# Design review: a nanobody against a putative acetyltransferase

The starting design is a 112-residue nanobody (VHH) modelled against a putative acetyltransferase. All structures and binding changes described here are computational predictions, not experimental observations.

Target sequence: MTWTIRPPRAEDQEALADIYLSVRRETFVWVDPGKFHREDFAAHTNGETIFVCEHADGRLAGFLSLWPEDDFIHMLYISSEFQGVGAGTALLRSLPQWPQHKYRLKCLVNNRRAKAFYLSHGFQVTGNGASPEGDYEELSFFPV

Starting binder sequence: EVQLVESGGGLVQAGGSLRLSCVASGITISFNWLAWYRQPPGNERDWVATIFKDLEFYADSVKGRFTVSRDNAKNTLYLQMNSLEPEDTATYYCWDFNHRIWGQGTLVTVSS

Folding the sequences together gives this model.
Amino acid sequence: MTWTIRPPRAEDQEALADIYLSVRRETFVWVDPGKFHREDFAAHTNGETIFVCEHADGRLAGFLSLWPEDDFIHMLYISSEFQGVGAGTALLRSLPQWPQHKYRLKCLVNNRRAKAFYLSHGFQVTGNGASPEGDYEELSFFPV
Amino acid sequence: EVQLVESGGGLVQAGGSLRLSCVASGITISFNWLAWYRQPPGNERDWVATIFKDLEFYADSVKGRFTVSRDNAKNTLYLQMNSLEPEDTATYYCWDFNHRIWGQGTLVTVSS
């Protein structure tokens, strides 16, 4: 499957907001889905650097958001129809200077699939903490 | 308050050159996706060029004629436009993808 990783376009905002809304509703099943709003995408990613993953047919498969000054991967969201088919890998490999640059993220302890994904790409557990969504581990990628 | 202010537009003869500037305030643009768009009279906004760090992307219609660049010390995005054609007539806007902010635009008119 061929993925295009590109900058966000002004016209992508609605589709990206839809991905963020739907994936959060599917993931945080203990939260009233009416508390997730389309406006949350813009509010939660304001100031962040976004990479967009586009399928060959033009549909958006997902996005990655980065806190660029902190080398922090804030979000990696893949729509459910495109999960498990390489979109996440394509986004990760598109990061500036990958794999010659350090990156870090927080991964919920209970999100075993996400942890396996990051470990398979050379991330290592470097810390832990707690959040309202649950306990998490800090995962770090060190340059090769 | 985040603001983007374009300048440098004007009337120019076909084949001529023009340099547009977009000065940002309220943000530091070093790590942002920055773009130029243009809106021809009576038409939709079209993407022209995008820059991120040292990566540059161009619409096919402007490749080889336009160059996007930035000066981080001046917090300014540039568009150098060469070999201008009447079809390049438009209001040119800068866009910061990270903050979702448009500038107010600068008009470029290319006469034949």
């Amino acid at each position: 499957m061929t993925w295009t990783i590109r900058p966000p376009r002004a016209e992508d905002q609605e589709a990206l907001a839809d991905i963020y809304l739907s994936v959060r509703r599917e993931t945080f099943v203990w939260v009233d889905p009416g508390k997730f709003h389309r406006e949350d995408f813009a509010a939660h990613t304001n100031g962040e650097t976004i990479f967009v993953c586009e399928h060959a047919d033009g549909r958006l498969a997902g996005f990655l958001s980065l806190w660029p000054e902190d080398d922090f991967i804030h979000m990696l969201y893949i729509s459910s129809e495109f999960q498990g088919v390489g979109a996440g890998t394509a986004l990760l490999r598109s990061l500036p200077q990958w794999p010659q640059h350090k990156y870090r993220l927080k991964c919920l302890v209970n999100n075993r699939r996400a942890k396996a994904f990051y470990l398979s790409h050379g991330f290592q557990v470097t810390g832990n903490g707690a959040s309202p969504e649950g306990d998490y581990e800090e995962l770090s990628f060190f340059p090769v | 308050e985040v603001q983007l202010v374009e300048s440098g537009g004007g009337l120019v003869q076909a084949g001529g050159s023009l340099r547009l500037s977009c000065v940002a305030s309220g943000i530091t643009i070093s790590f942002n996706w920055l773009a130029w768009y243009r809106q021809p009279p009576g038409n939709e906004r079209d993407w022209v060029a995008t820059i991120f760090k040292d990566l540059e992307f161009y619409a096919d219609s402007v490749k080889g004629r336009f160059t996007v660049s930035r000066d981080n010390a001046k917090n300014t995005l540039y568009l150098q436009m060469n070999s201008l054609e009447p079809e390049d007539t438009a209001t040119y806007y800068c866009w910061d993808f990270n903050h979702r902010i448009w500038g107010q635009g600068t008009l470029v008119t290319v006469s034949s």

Numbering runs sequentially along each chain and follows no antibody scheme.

The binder sits across the target's T49–F51 strand and the neighboring loops and helices. In CDR1, W33 covers that strand and target P7 and P8, while binder F31 reaches target P68 and E69. In CDR2, F52 lies against target T49, F51 and P96, and binder T50 and F57 meet target P7.

In CDR3, F97 touches target P8 and R9, N98 and H99 face the target's G47 loop, and R100 reaches the helical target residues Q13, A42 and T45. Binder Y37, W95 and W102 gather around target A10. Each mutant is built on the running best, initially this design, and compared with it.

## CDR3 and its flanking contacts

F52L with R100H sharply decreases predicted affinity. The mutant has no reliable placement on the target, so its contacts are unknown. Leucine offers less surface than binder F52 to target F51 and P96, and histidine may fall short of the hydrogen bonds that binder R100 makes with target Q13 and T45. Either substitution could be responsible.

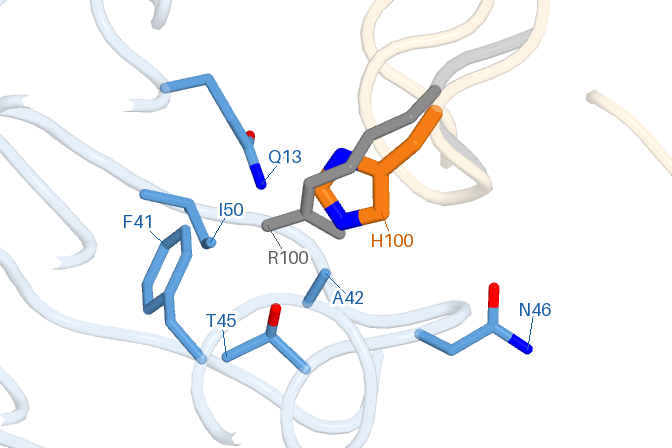
Binder R100H near target Q13, A42 and T45, with the old side chain in gray, the new one in orange and target residues in blue. Dashes in these pictures mark polar contacts in a single prediction; only those that persist from model to model count as bonds in the text.

N98Q is predicted to diminish binding. Glutamine keeps the backbone-to-backbone hydrogen bond with target G47 and the bond to target T49, but loses asparagine's side-chain bonds to the backbone of target G47 and E48. The extra methylene probably carries the amide beyond the spot where it fits this loop.

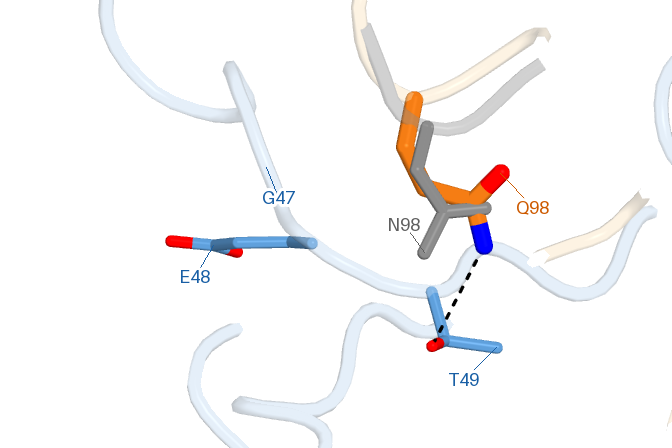
Binder N98Q beside target G47, E48 and T49.

Predicted affinity decreases when F31W is combined with W95Y. Binder W31 retains the backbone hydrogen bond to target T49 and the contact with P68, but no longer rests against E69. In CDR3, Y95 touches target A10 as tryptophan does. The larger ring at binder position 31 may fit less well, although the pairing leaves the cause open.

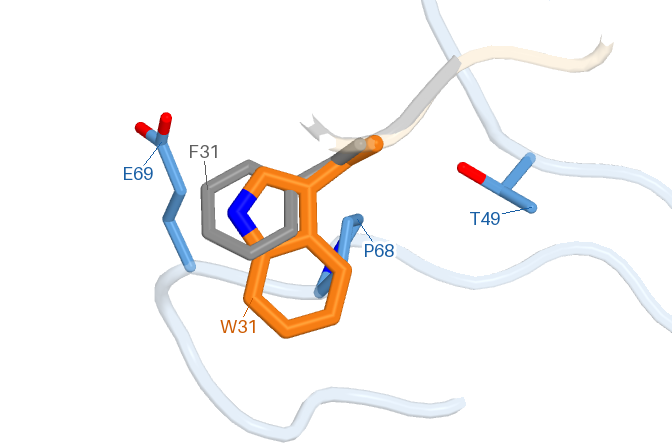
Binder F31W with target T49, P68 and E69.

K53R together with R100N brings a large decrease in predicted affinity. In CDR2, K53 only grazes target P96, whereas R53 lies against it and forms a salt bridge with target D71. Binder N100, however, makes no lasting contact, and target R9 trades binder F97 for W95. Losing the arginine's hold on the helices plausibly outweighs the new charge pair.

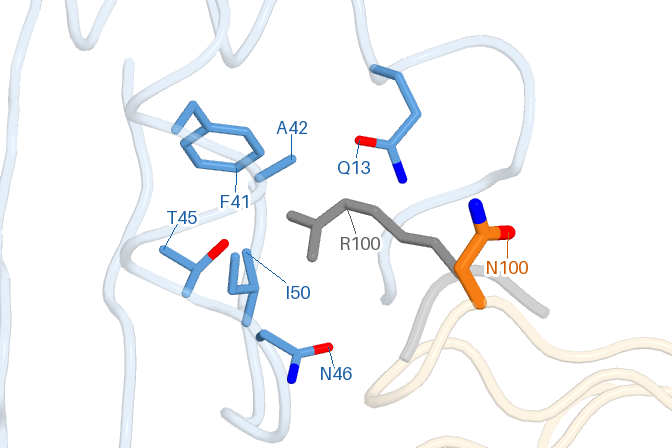
Binder R100N near target Q13, A42 and T45.

The mutant carrying F57L and R100L is predicted to bind much more weakly, and it cannot be placed with confidence. It removes the aromatic ring that meets target P7 and puts a hydrocarbon side chain where arginine hydrogen-bonds to target Q13 and T45. The costs of these substitutions cannot be separated.

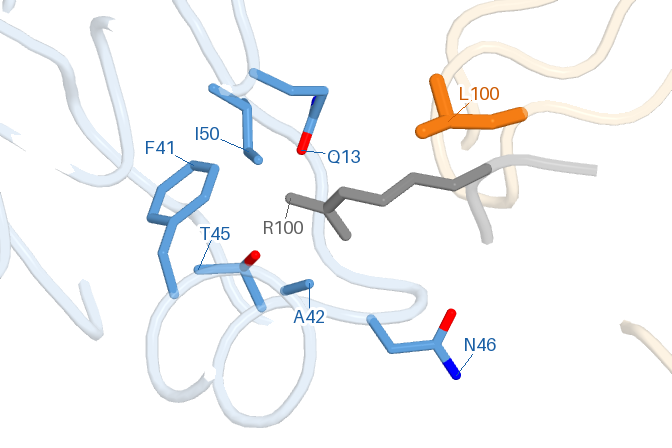
Binder R100L near target Q13, A42 and T45.

Pairing N98S with H99N decreases predicted affinity. Serine keeps the backbone pairing with target G47 and a bond to the E48 backbone, but loses the side-chain bonds to target G47 and T49. Binder N99 only brushes target N46 and G47, where histidine rests on G47, and binder F52 loses target P96. The smaller side chains appear to hold this loop more loosely.

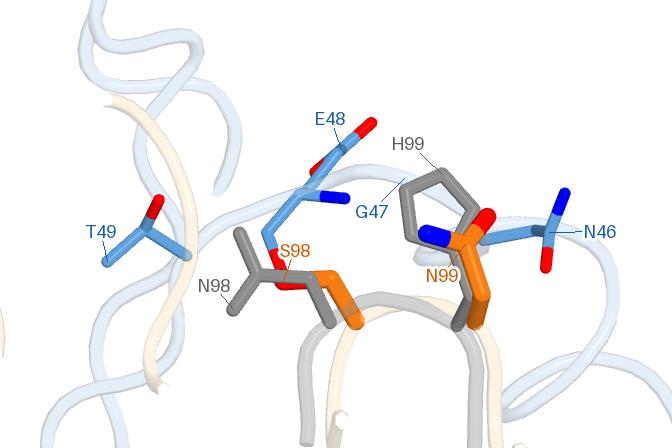
Binder N98S and H99N along target N46, G47, E48 and T49.

F31P with R100K is predicted to diminish binding. Proline, which has no backbone NH to donate, loses the hydrogen bond to target T49 and the contact with E69, keeping only P68. Lysine still lies along target Q13 and A42 and bonds to T45, though not to Q13. The decrease is milder than in the earlier R100 mutants, suggesting that a long, positive side chain partly replaces arginine.

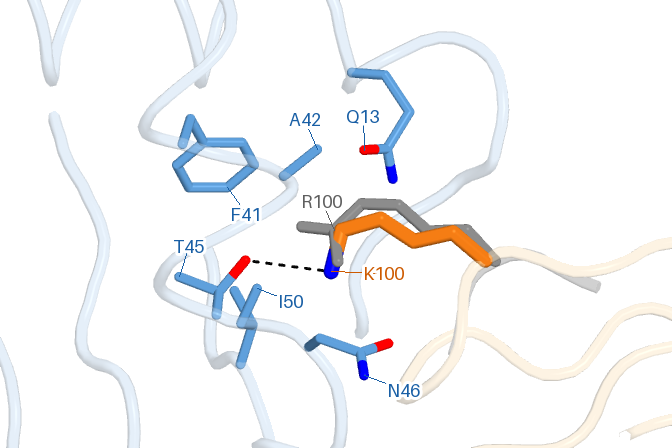
Binder R100K near target Q13, A42 and T45.

R100G alone causes a steep decrease in predicted affinity. Glycine has no side chain to reach target Q13, A42 or T45 and makes no stable contact. This mutant isolates binder position 100 and supports the inference that its reach and hydrogen bonds matter, though added loop flexibility could contribute. The starting design remains the running best.

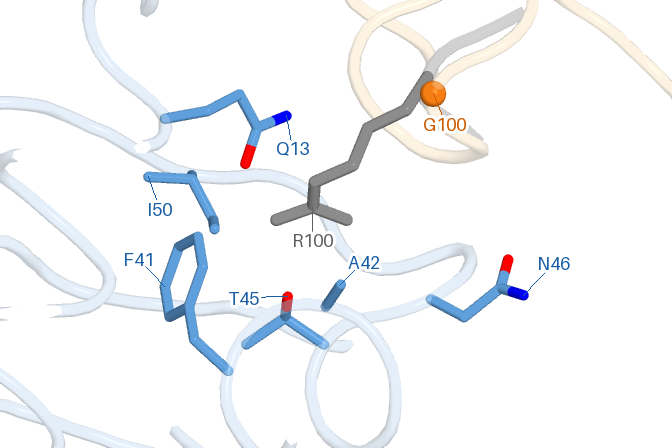
Binder R100G near target Q13, A42 and T45.

## The hydrophobic patch around target F51

W33M with H99R increases predicted affinity, and both substitutions enter the running best. Binder M33 keeps tryptophan's contacts with target P7, T49 and F51, giving up P8 and the hydrogen bond to the I50 backbone. Binder R99 has no persistent partner, whereas histidine touches target G47.

Elsewhere, binder F52 gains target L66, and binder K53 settles against target P96 and forms a salt bridge with D71. The hydrogen bonds from binder F31 to target T49 and from binder Y37 to target A10 disappear, as does binder W95's contact with A10. Flexible methionine may let CDR2 sit closer, but neither substitution can be credited alone.

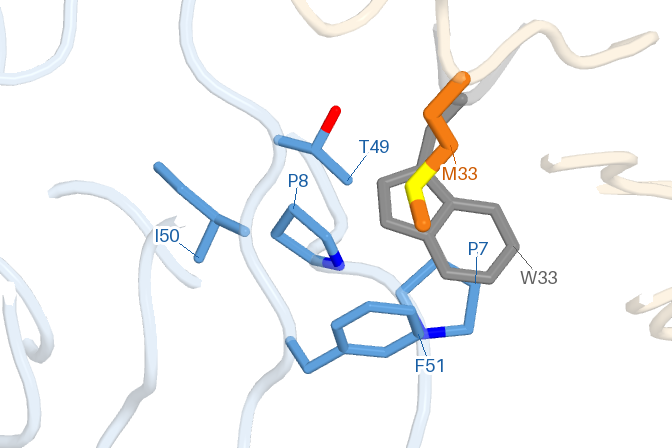
Binder W33M among target P7, P8, T49, I50 and F51.

L55F, in CDR2, is predicted to diminish binding greatly. In the running best, leucine touches target F51 and P96. Phenylalanine keeps only P96, and binder F57 also parts from target F51. Binder Y37 and F97 regain contacts with target A10 and R9, and binder R100 trades a bond to the target A42 backbone for one to Q13. The rigid ring may displace CDR2 from the strand.

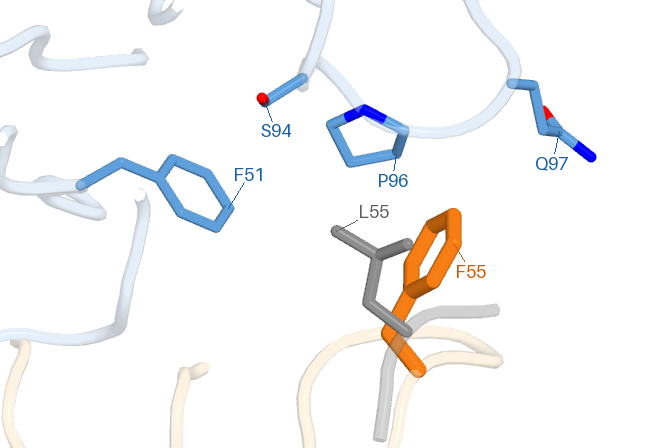
Binder L55F near target F51, S94, P96 and Q97.

With F57P, predicted affinity decreases sharply and no dependable bound arrangement emerges. Binder F57 covers target P7 and F51 in the running best. Proline removes that aromatic surface and restricts the backbone, so both lost packing and a distorted CDR2 are plausible causes.

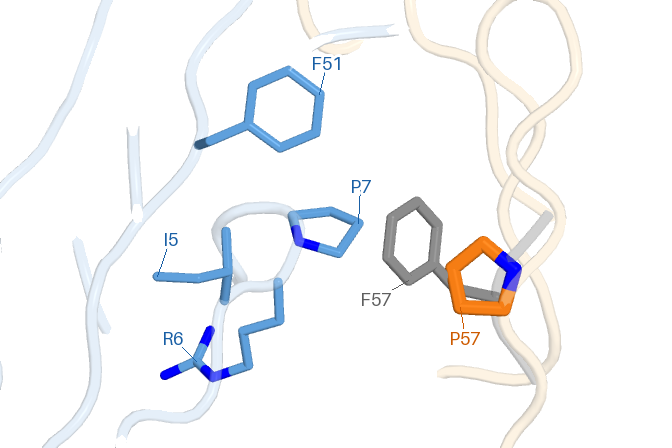
Binder F57P, laid onto the earlier design's pose, with target I5, R6, P7 and F51.

## The target's G47 loop and the edges of the strand

N98F produces a large decrease in predicted affinity and leaves the binder's position uncertain. In the running best, asparagine hydrogen-bonds to target T49 and to the G47 backbone. A phenyl ring cannot make those side-chain bonds and is probably too bulky for the site.

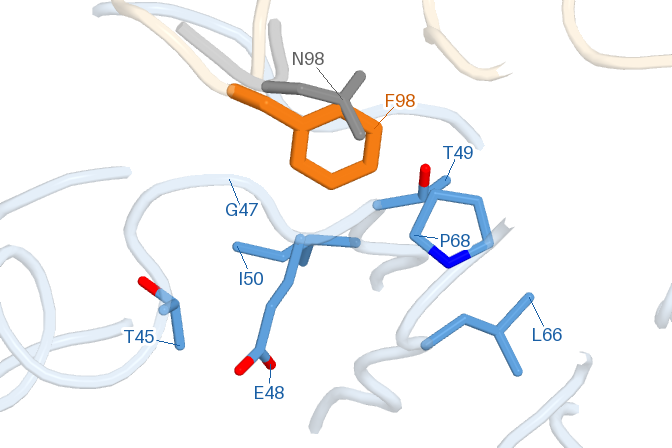
Binder N98F, laid onto the earlier design's pose, with target G47, E48, T49 and nearby residues.

N98M is also predicted to weaken binding severely, again without a trustworthy placement. Methionine is slimmer and more flexible than phenylalanine but likewise lacks the amide that bonds to target G47 and T49. This suggests that lost polar bonding, and not only ring bulk, is at issue.

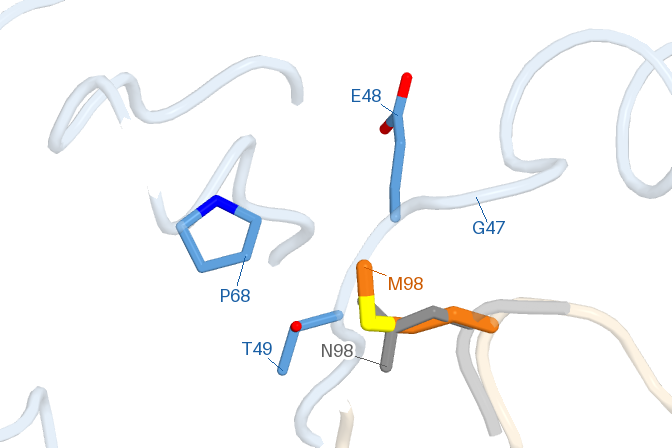
Binder N98M with target G47, E48, T49 and P68.

Predicted affinity decreases steeply with L55Y. Tyrosine keeps target P96 and adds a hydrogen bond to the target Q97 backbone, but gives up target F51. Binder F57 loses F51 too, and binder F52 loses target L66. Binder R99 gains target G47, while binder R100 exchanges its bond to the target A42 backbone for contacts with Q13. Both aromatic replacements at binder position 55 lose packing around target F51, which the gains apparently cannot offset.

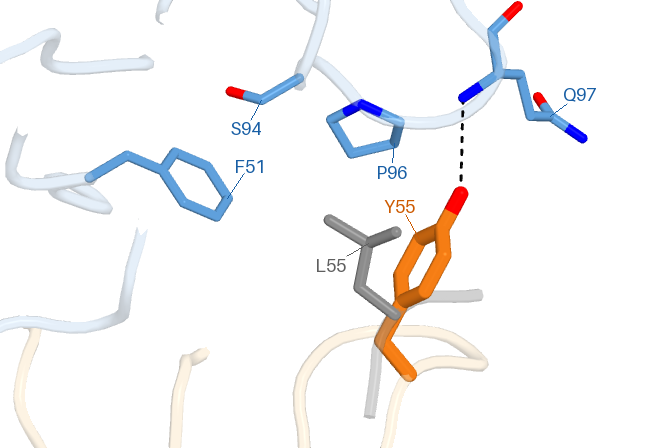
Binder L55Y near target F51, S94, P96 and Q97.

F31K combined with F52D is predicted to diminish binding greatly, and the complex cannot be modelled reliably. In the running best, binder F31 rests on target P68 and E69, and binder F52 meets target T49, F51, L66, P68 and P96. Burying aspartate in that largely nonpolar patch is probably costly, although the lysine may share the blame.

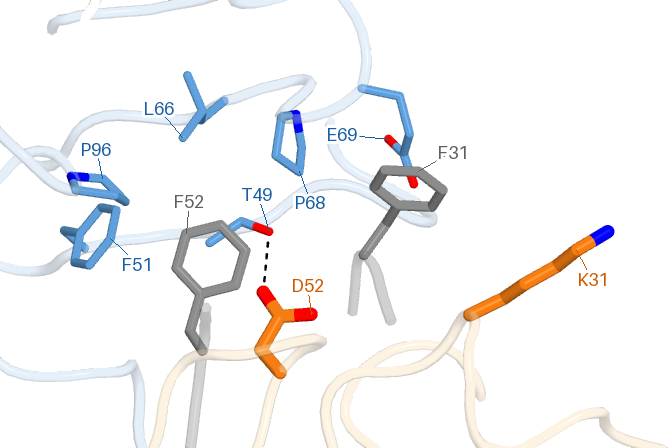
Binder F52D and F31K with target T49, F51, L66, P68, E69 and P96.

## CDR3 between target P8 and the strand

F97M is predicted to boost binding and joins W33M and H99R in the running best. Methionine keeps phenylalanine's contact with target P8 and also reaches I50, perhaps because a flexible chain follows this surface better than a ring. Binder Y37 regains its bond to the target A10 backbone, and binder W47 and W95 meet target R9. In exchange, binder L55 leaves target P96, binder F57 leaves target F51, and binder R100 loses its bond to the target A42 backbone.

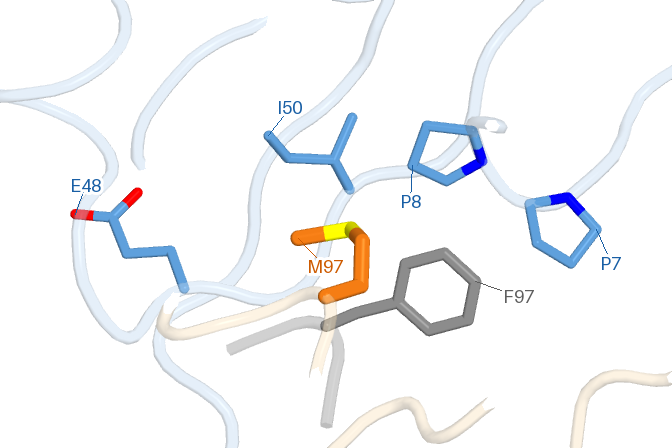
Binder F97M among target P7, P8, E48 and I50.

N98D strongly decreases predicted affinity, and the mutant finds no convincing position on the target. Aspartate is nearly the same shape as asparagine, but it cannot donate the side-chain hydrogen bond to the target G47 backbone. It would also put a negative charge beside target E48. Either effect could explain why shape alone seems insufficient.

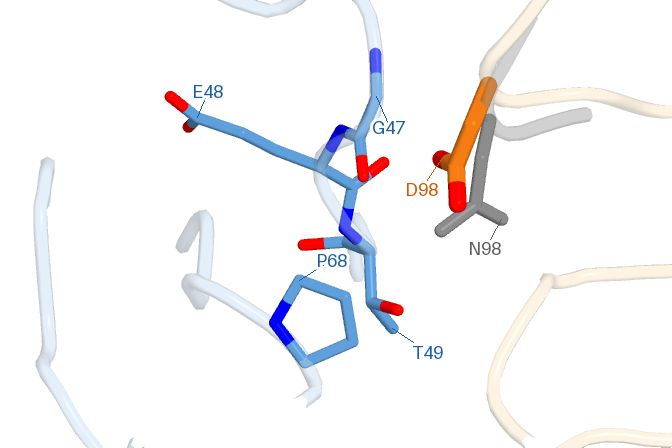
Binder N98D, laid onto the earlier design's pose, with target G47, E48, T49 and P68.

## The interface as a whole

The best design overall carries W33M, F97M and H99R. Its predicted affinity is much higher than that of the starting design, and its interface is modelled with confidence.

Final binder sequence: EVQLVESGGGLVQAGGSLRLSCVASGITISFNMLAWYRQPPGNERDWVATIFKDLEFYADSVKGRFTVSRDNAKNTLYLQMNSLEPEDTATYYCWDMNRRIWGQGTLVTVSS

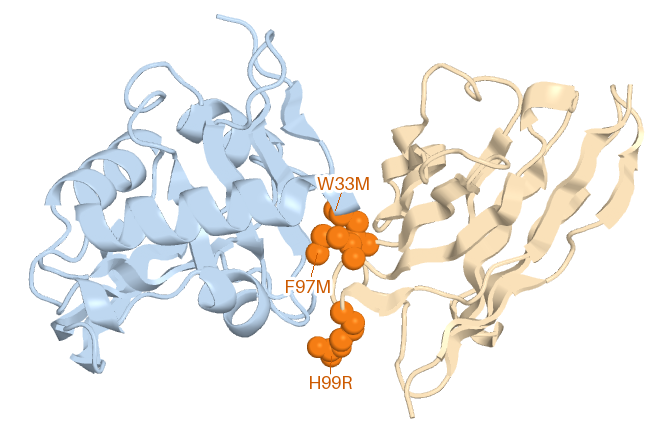
The final complex, with the target in pale blue, the binder in pale orange and the side chains that differ from the start as orange spheres.

The predictions favor precise polar contacts from CDR3 beside adaptable hydrophobic packing. At binder position 98 they favor asparagine, a short, neutral donor and acceptor for target G47 and T49. Longer, nonpolar and acidic replacements all fare worse, as does serine in a double mutant. At binder position 100 they favor arginine, which reaches target Q13, A42 and T45, although only glycine tests that position alone.

Across target P7, P8 and the T49–F51 strand, the favored binder has methionine at 97 and at 33, the latter supported only in combination with R99. In CDR2, the predictions support leucine at 55 and phenylalanine at 57. Binder F31 and F52 also look worth keeping, on the weaker evidence of paired substitutions. The predictions argue against aromatic rings at binder position 55, proline at 57, a short side chain at 100 and, more tentatively, a charge at 52. A new hydrogen bond or salt bridge at the edge is not expected to make up for losing the central contacts.